Minibinder variants against a bacterial DUF1801 domain-containing protein

Target sequence: MTIEQFRKLALALSGAVEAAHQNHPDFRVGGRIFASLGYPDAQHGMVKLTPEWQQKFVDQWPDTFQPCRGAWGRQGCTSVRLARVPSEVMKTALESAFAHAGTSPKARNAKRRKVANSKS

Starting binder sequence: QRPMTPAEIEAEIKRLQKRARRLKKRLAREAKYSAEVFEAGADEDIVNDALDAAFRSHAQMMAALDRIEELRAMQ

Co-folded model of the target and the binder:
Amino acid sequence: MTIEQFRKLALALSGAVEAAHQNHPDFRVGGRIFASLGYPDAQHGMVKLTPEWQQKFVDQWPDTFQPCRGAWGRQGCTSVRLARVPSEVMKTALESAFAHAGTSPKARNAKRRKVANSKS
Amino acid sequence: QRPMTPAEIEAEIKRLQKRARRLKKRLAREAKYSAEVFEAGADEDIVNDALDAAFRSHAQMMAALDRIEELRAMQ
């Protein structure tokens, strides 16, 4: 898939926002990153999965999904070969990453902080 | 707005090179810290904050490098 197709899938998730870094954007929900483009290089995206979901994607599509290097990979960060990933598979991986990031305490606190900062 | 002069382009490239070097050093520290807090079993919020900071620094570094290439193509 293309970079633009990845971007479109990530932003289709309700409440997802993009932080633009030219050709290296990240995608956030409640202030938490769930995906990015350009890591480790321009041919890859990245999704922040749980280690359990990472194992499922890596096992099922080993030529497409790989753990990120080192401790980031052990934490569930997973690189994706954009040229190899089908759109349905990418959508499922993005949904998993989005759900994980959206349940974090920081994401919930960010929502509450945003409402509190809407003062007169 | 008017085009940049060759001297302005060269000065901006040097500024961005310095920024990219600073970001590379920051990224190395943030990546090391992220690994340390994860392996120590720190709270999930601490681990995710450290990881997100490292990814943000990486993205900023790559954006600076991409801009350098763009400016070199204008010369």

All structures and binding outcomes here are computed predictions, not measurements.

1. Binder N48 rests against target R32. What does the mutation N48D do?

Result: It is predicted to improve binding. D48 keeps the contact and adds a salt bridge to R32, so charge pairing probably explains the gain. This variant becomes the parent sequence, on which the next step builds.

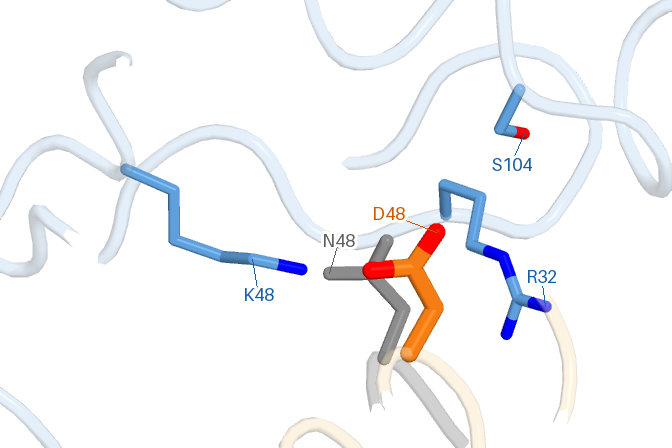
N48D near target R32 and K48, with the old side chain gray, the new one orange and target residues blue. These views use one predicted model apiece and draw its polar contacts as dashes; only those that persist from model to model count as bonds in the text.

2. Binder L51 lies against target K48, W72 and C77, while binder D66 hydrogen-bonds to target H24. How do L51Y and D66H fare together?

Result: The modelled interface deteriorates. Y51 keeps the same neighbors, H66 has no stable partner, and the salt bridge to target K48 passes from binder D52 to D48. This step cannot separate the effects of the two mutations, and neither is kept.

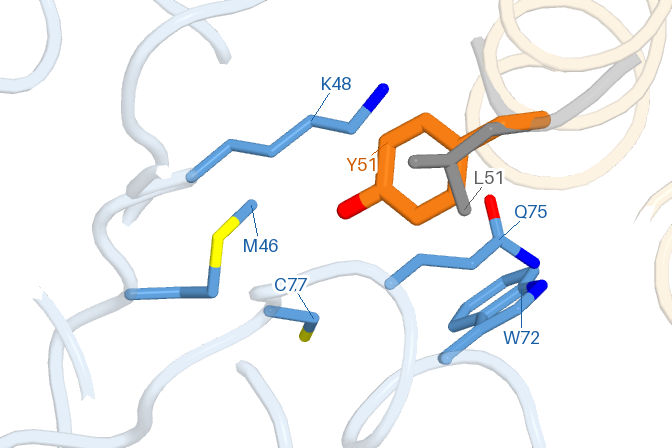
L51Y beside target K48, W72 and C77.

3. Binder D52 forms salt bridges with target R32 and K48, touches I33 and hydrogen-bonds to its backbone. What follows from D52F?

Result: The variant is predicted to bind far worse. F52 leans on target R28 and I33, and the salt bridge from binder D49 to R32 also disappears. Nonpolar contact seems a poor replacement for this charged network.

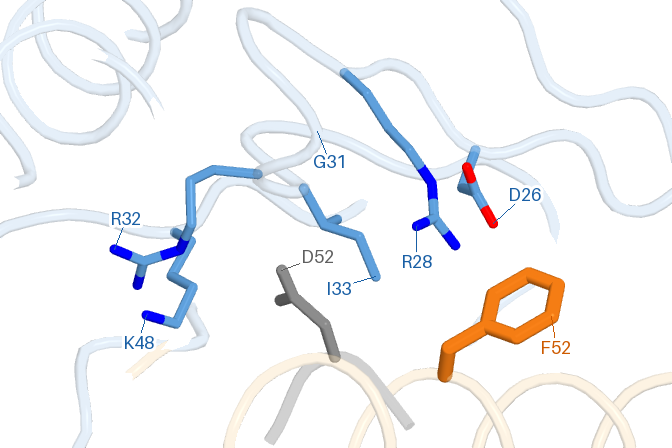
D52F among target R28, R32, I33 and K48.

4. Binder D49 pairs with target R32, as does D52, which also contacts K48 and I33. What if D49T accompanies D52F?

Result: The pair is computed to be unfavorable relative to the parent sequence. T49 makes no lasting contact, and F52 again meets target R28 and I33. Removing two acids near R32 is the likely cost, though the contacts do not explain why D52F alone fares worse.

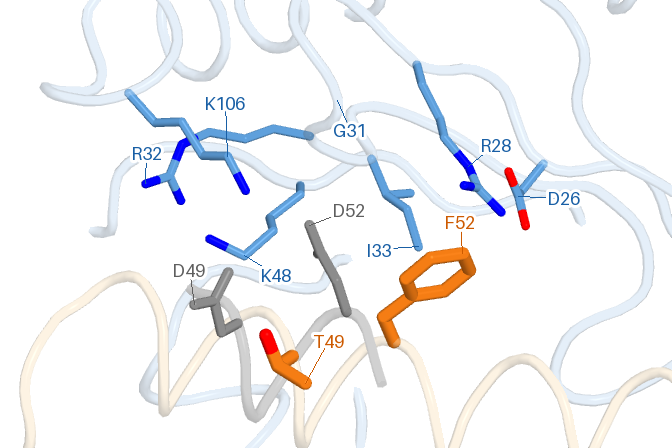
D49T and D52F near target R28, R32 and I33.

5. In the binder's first helix, L27 touches target W72. What is the effect of L27W?

Result: The modelled interaction gets weaker. W27 only grazes W72, suggesting that the bulky ring cannot settle where leucine does.

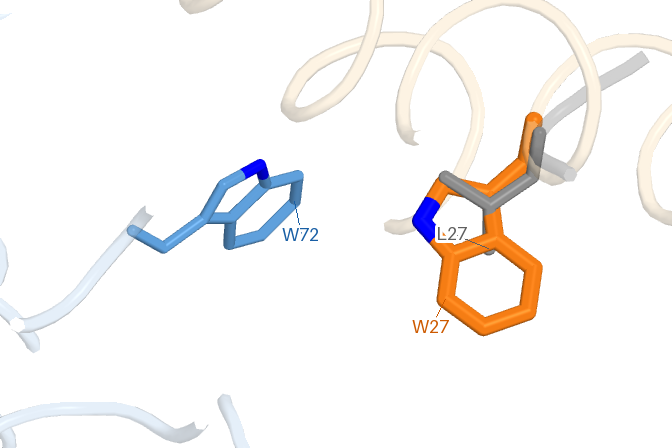
L27W next to target W72.

6. Binder D49, in the second helix, has a salt bridge to target R32. How does D49W compare?

Result: It is predicted to impair binding greatly. The variant cannot be placed reliably on the target, so its contacts are unknown. Lost charge and added bulk are both plausible causes.

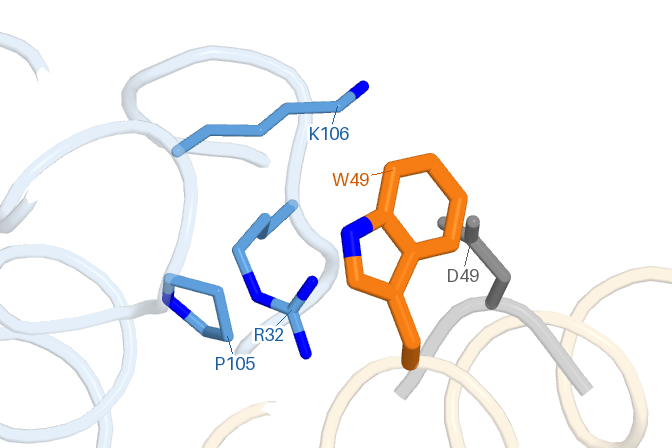
D49W with target R32, P105 and K106.

7. Toward the far end of the second helix, binder D66 hydrogen-bonds to target H24. What happens with D66S?

Result: Predicted binding worsens. S66 hardly reaches H24, probably because serine is too short to maintain the bond.

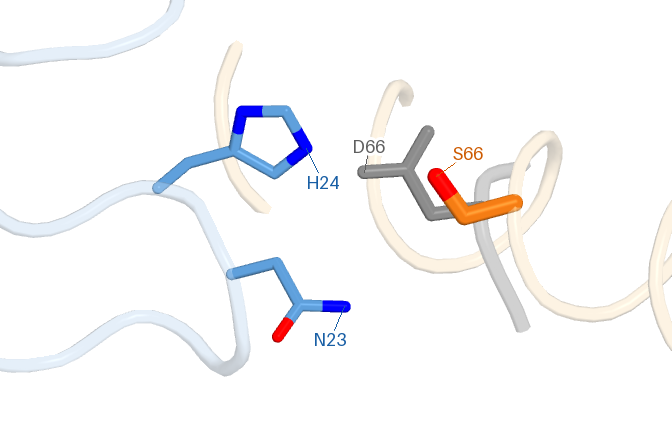
D66S near target N23 and H24.

8. What if binder D66, the hydrogen-bond partner of target H24, instead receives the mutation D66H alone?

Result: This is computed to be unfavorable. H66 hydrogen-bonds to target N23, which apparently does not make up for the lost bond to H24. D66H may therefore account for some or all of the decline in step 2.

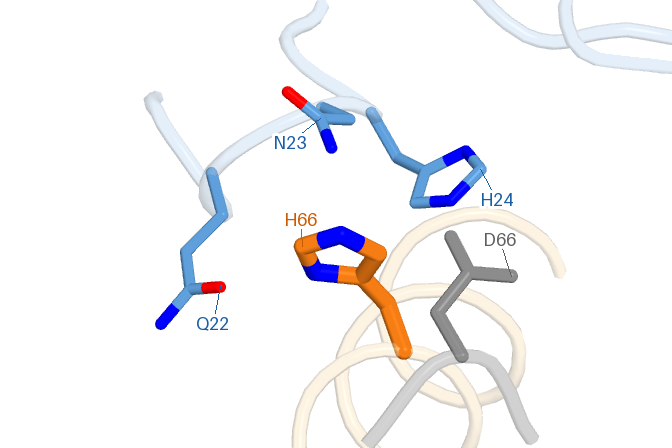
D66H alongside target Q22, N23 and H24.

9. Binder L51 sits against target K48, W72 and C77. What does L51F bring?

Result: The modelled interface improves greatly, and L51F joins the parent sequence. F51 has the same partners, but its flat ring probably fills the space beside W72 more fully. Binder F55 trades target C77 for I33 and S36, and binder D48 takes over the K48 salt bridge from D52. Similar shifts occur in step 2, so they alone are unlikely to explain the gain.

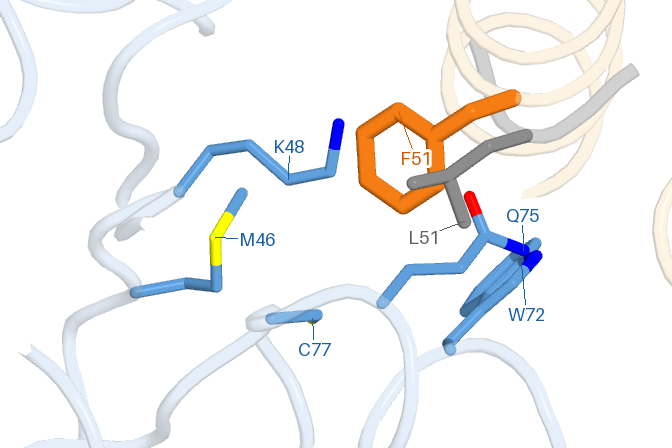
L51F amid target K48, W72 and C77.

10. Binder E44 contacts target P105. How does the design respond to E44G?

Result: Predicted binding is about the same, and the parent sequence keeps E44. G44 has no consistent partner, so the P105 contact appears to contribute little.

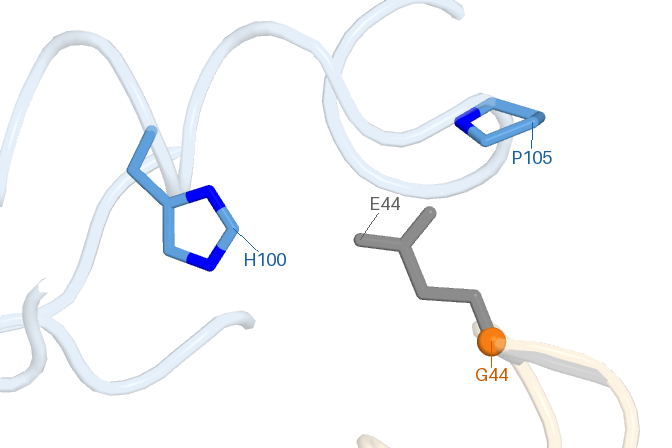
E44G near target H100 and P105.

11. Binder F38, in the first helix, lies along target R74 and Q75. What comes of F38E?

Result: The modelled interaction gets much weaker. E38 touches only Q75 and the binder shifts, losing the salt bridges from its E39 to target R74 and from its D45 to target R32. A negative charge here may disturb the docking, even with an arginine nearby.

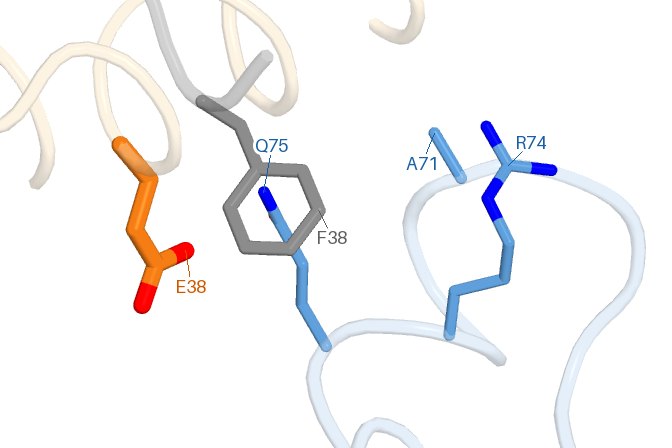
F38E beside target A71, R74 and Q75.

12. In the current parent sequence, binder S34 hydrogen-bonds to target W72. What does S34M do?

Result: It is predicted to impair binding. M34 presses against target A71 and W72, but that packing seems to be worth less than the small serine's hydrogen bond.

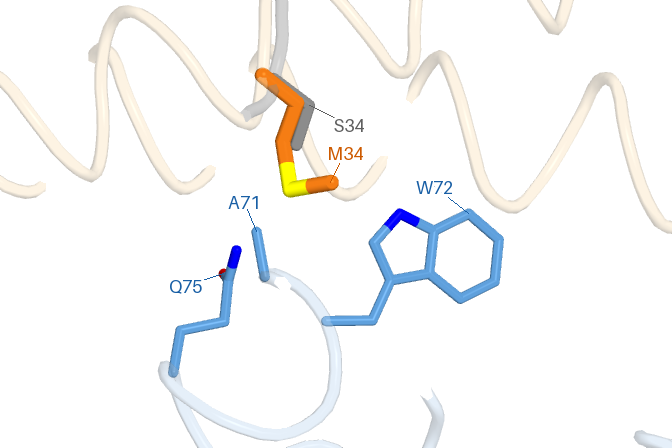
S34M with target A71, W72 and Q75.

13. Binder A59, in the second helix, touches target H21. How does A59K fare?

Result: The variant is predicted to bind worse. K59 meets target H24 and hydrogen-bonds to S36 and the L37 backbone, so the contacts alone do not explain the decline. Partly burying a charge may cost more than these bonds return.

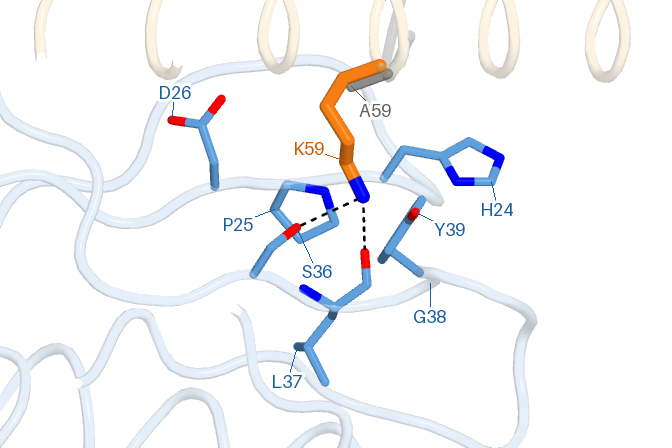
A59K near target H24, S36 and L37.

14. What if the same binder alanine, next to target H21, undergoes A59L?

Result: The mutation is computed to be favorable and enters the parent sequence. L59 reaches target H21, H24 and D26, and binder D66 gains packing against H24. Leucine probably fills space that alanine leaves open, without lysine's charge.

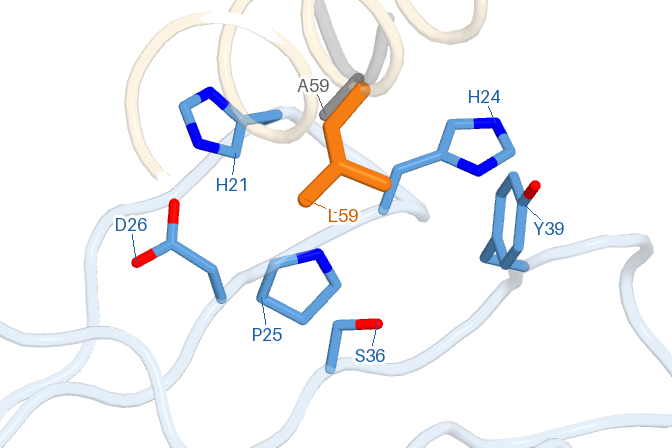
A59L among target H21, H24 and D26.

15. Binder R56 sits near the similarly charged target R28, and binder H58 touches target Y39 and W72. What do R56T and H58L do together?

Result: The modelled interaction gets stronger, and both are carried forward. T56 hydrogen-bonds to R28, L58 keeps both aromatic neighbors, and binder M62 gains contact with Y39. Relief of charge repulsion, better nonpolar packing or both could be responsible, as neither mutation is tested alone.

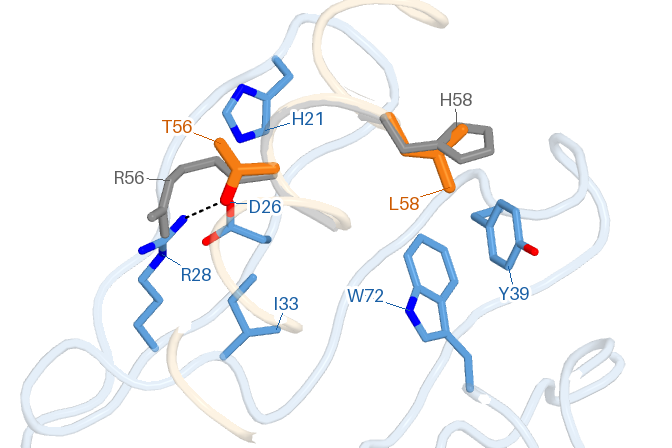
R56T and H58L with target R28, Y39 and W72.

16. Binder F38 still rests on target R74 and Q75. What is the effect of F38L?

Result: The modelled interface is about as good as before, and F38 stays. L38 contacts target A71 and Q75, while binder D48 loses its salt bridge to target R32. An aromatic ring seems unnecessary at position 38.

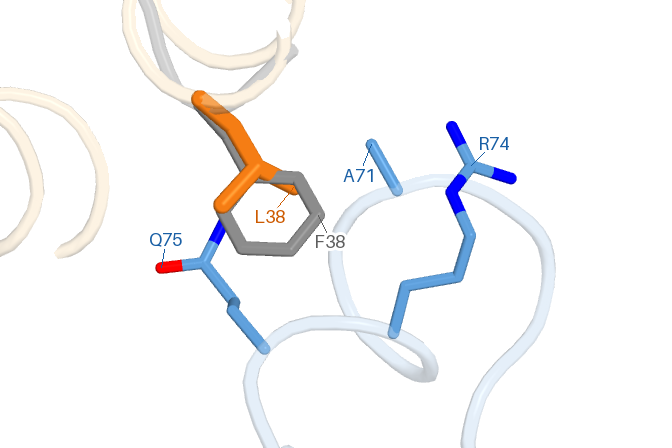
F38L near target A71, R74 and Q75.

17. How does F38Q compare, at this same binder position facing target R74 and Q75?

Result: Predicted binding is essentially unchanged, so the parent sequence stands. Q38 touches target A71 and Q75, hydrogen-bonding to the A71 backbone and to Q75. Because glutamine resembles glutamate in shape, this points to charge as the likely problem in step 11.

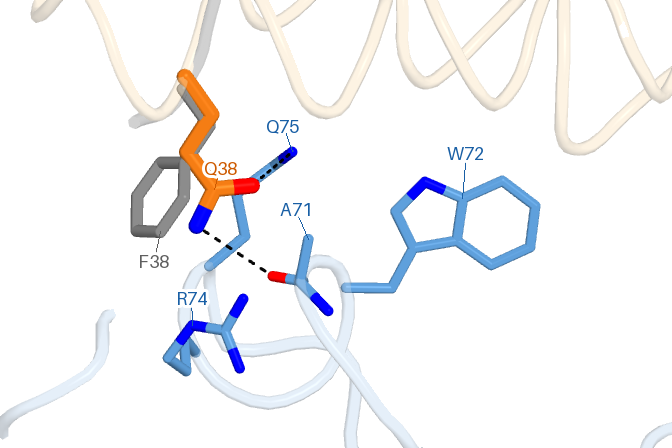
F38Q alongside target A71, R74 and Q75.

18. Binder D52 now lies against target R32 and I33, with a salt bridge to R32. What happens with D52W?

Result: The modelled interface deteriorates sharply. W52 contacts target R28 and I33 and hydrogen-bonds to the G31 backbone, but R32 loses its salt bridges to binder positions 49 and 52 and its backbone hydrogen bond with binder D45. As with D52F, a large ring appears to disrupt the acidic cluster.

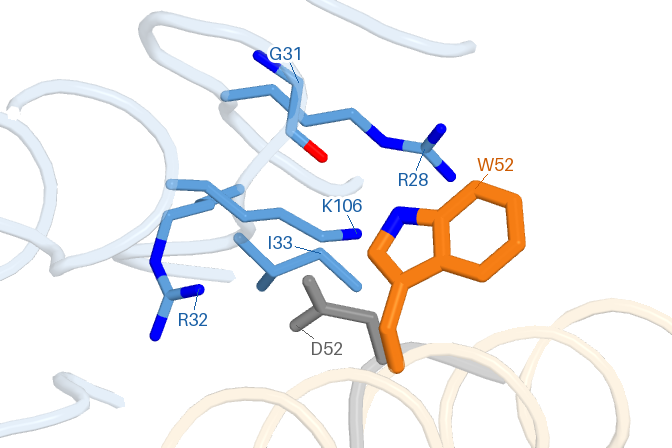
D52W among target R28, G31, R32 and I33.

The best design is the parent sequence from step 15. It carries N48D, L51F, R56T, H58L and A59L and is predicted to bind far better than the starting binder.

Final sequence: QRPMTPAEIEAEIKRLQKRARRLKKRLAREAKYSAEVFEAGADEDIVDDAFDAAFTSLLQMMAALDRIEELRAMQ

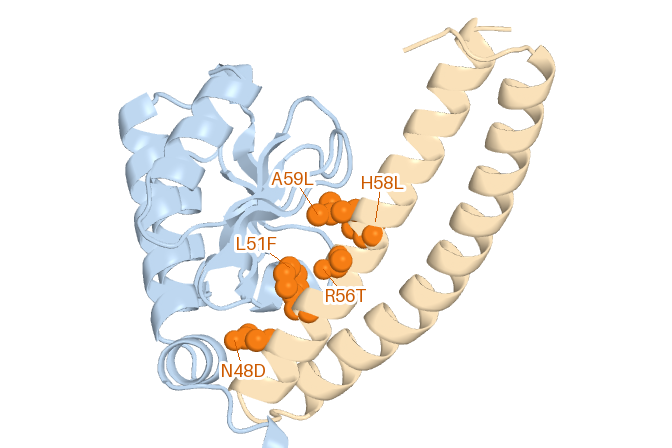
The final complex, with the target pale blue, the binder pale orange and side chains that differ from the start as orange spheres.

What does this target want from a binder? The predictions favor a second helix that combines an acidic patch with a nonpolar one. Binder D45, D48, D49 and D52 surround target R32, with D48 also reaching K48. Binder F51, F55 and L58 cover the surface around target W72, where phenylalanine at 51 gives the largest predicted gain. Near target H24, the favored binder residues are leucine at 59 and aspartate at 66. Threonine at 56, facing target R28, is favored in combination with leucine at 58.

On the binder's first helix, the predictions favor keeping L27 and S34, while position 38 accepts phenylalanine, leucine or glutamine. They argue most strongly against large aromatic residues at 49 or 52 and glutamate at 38, and also against lysine at 59, tryptophan at 27, methionine at 34, and serine or histidine at 66.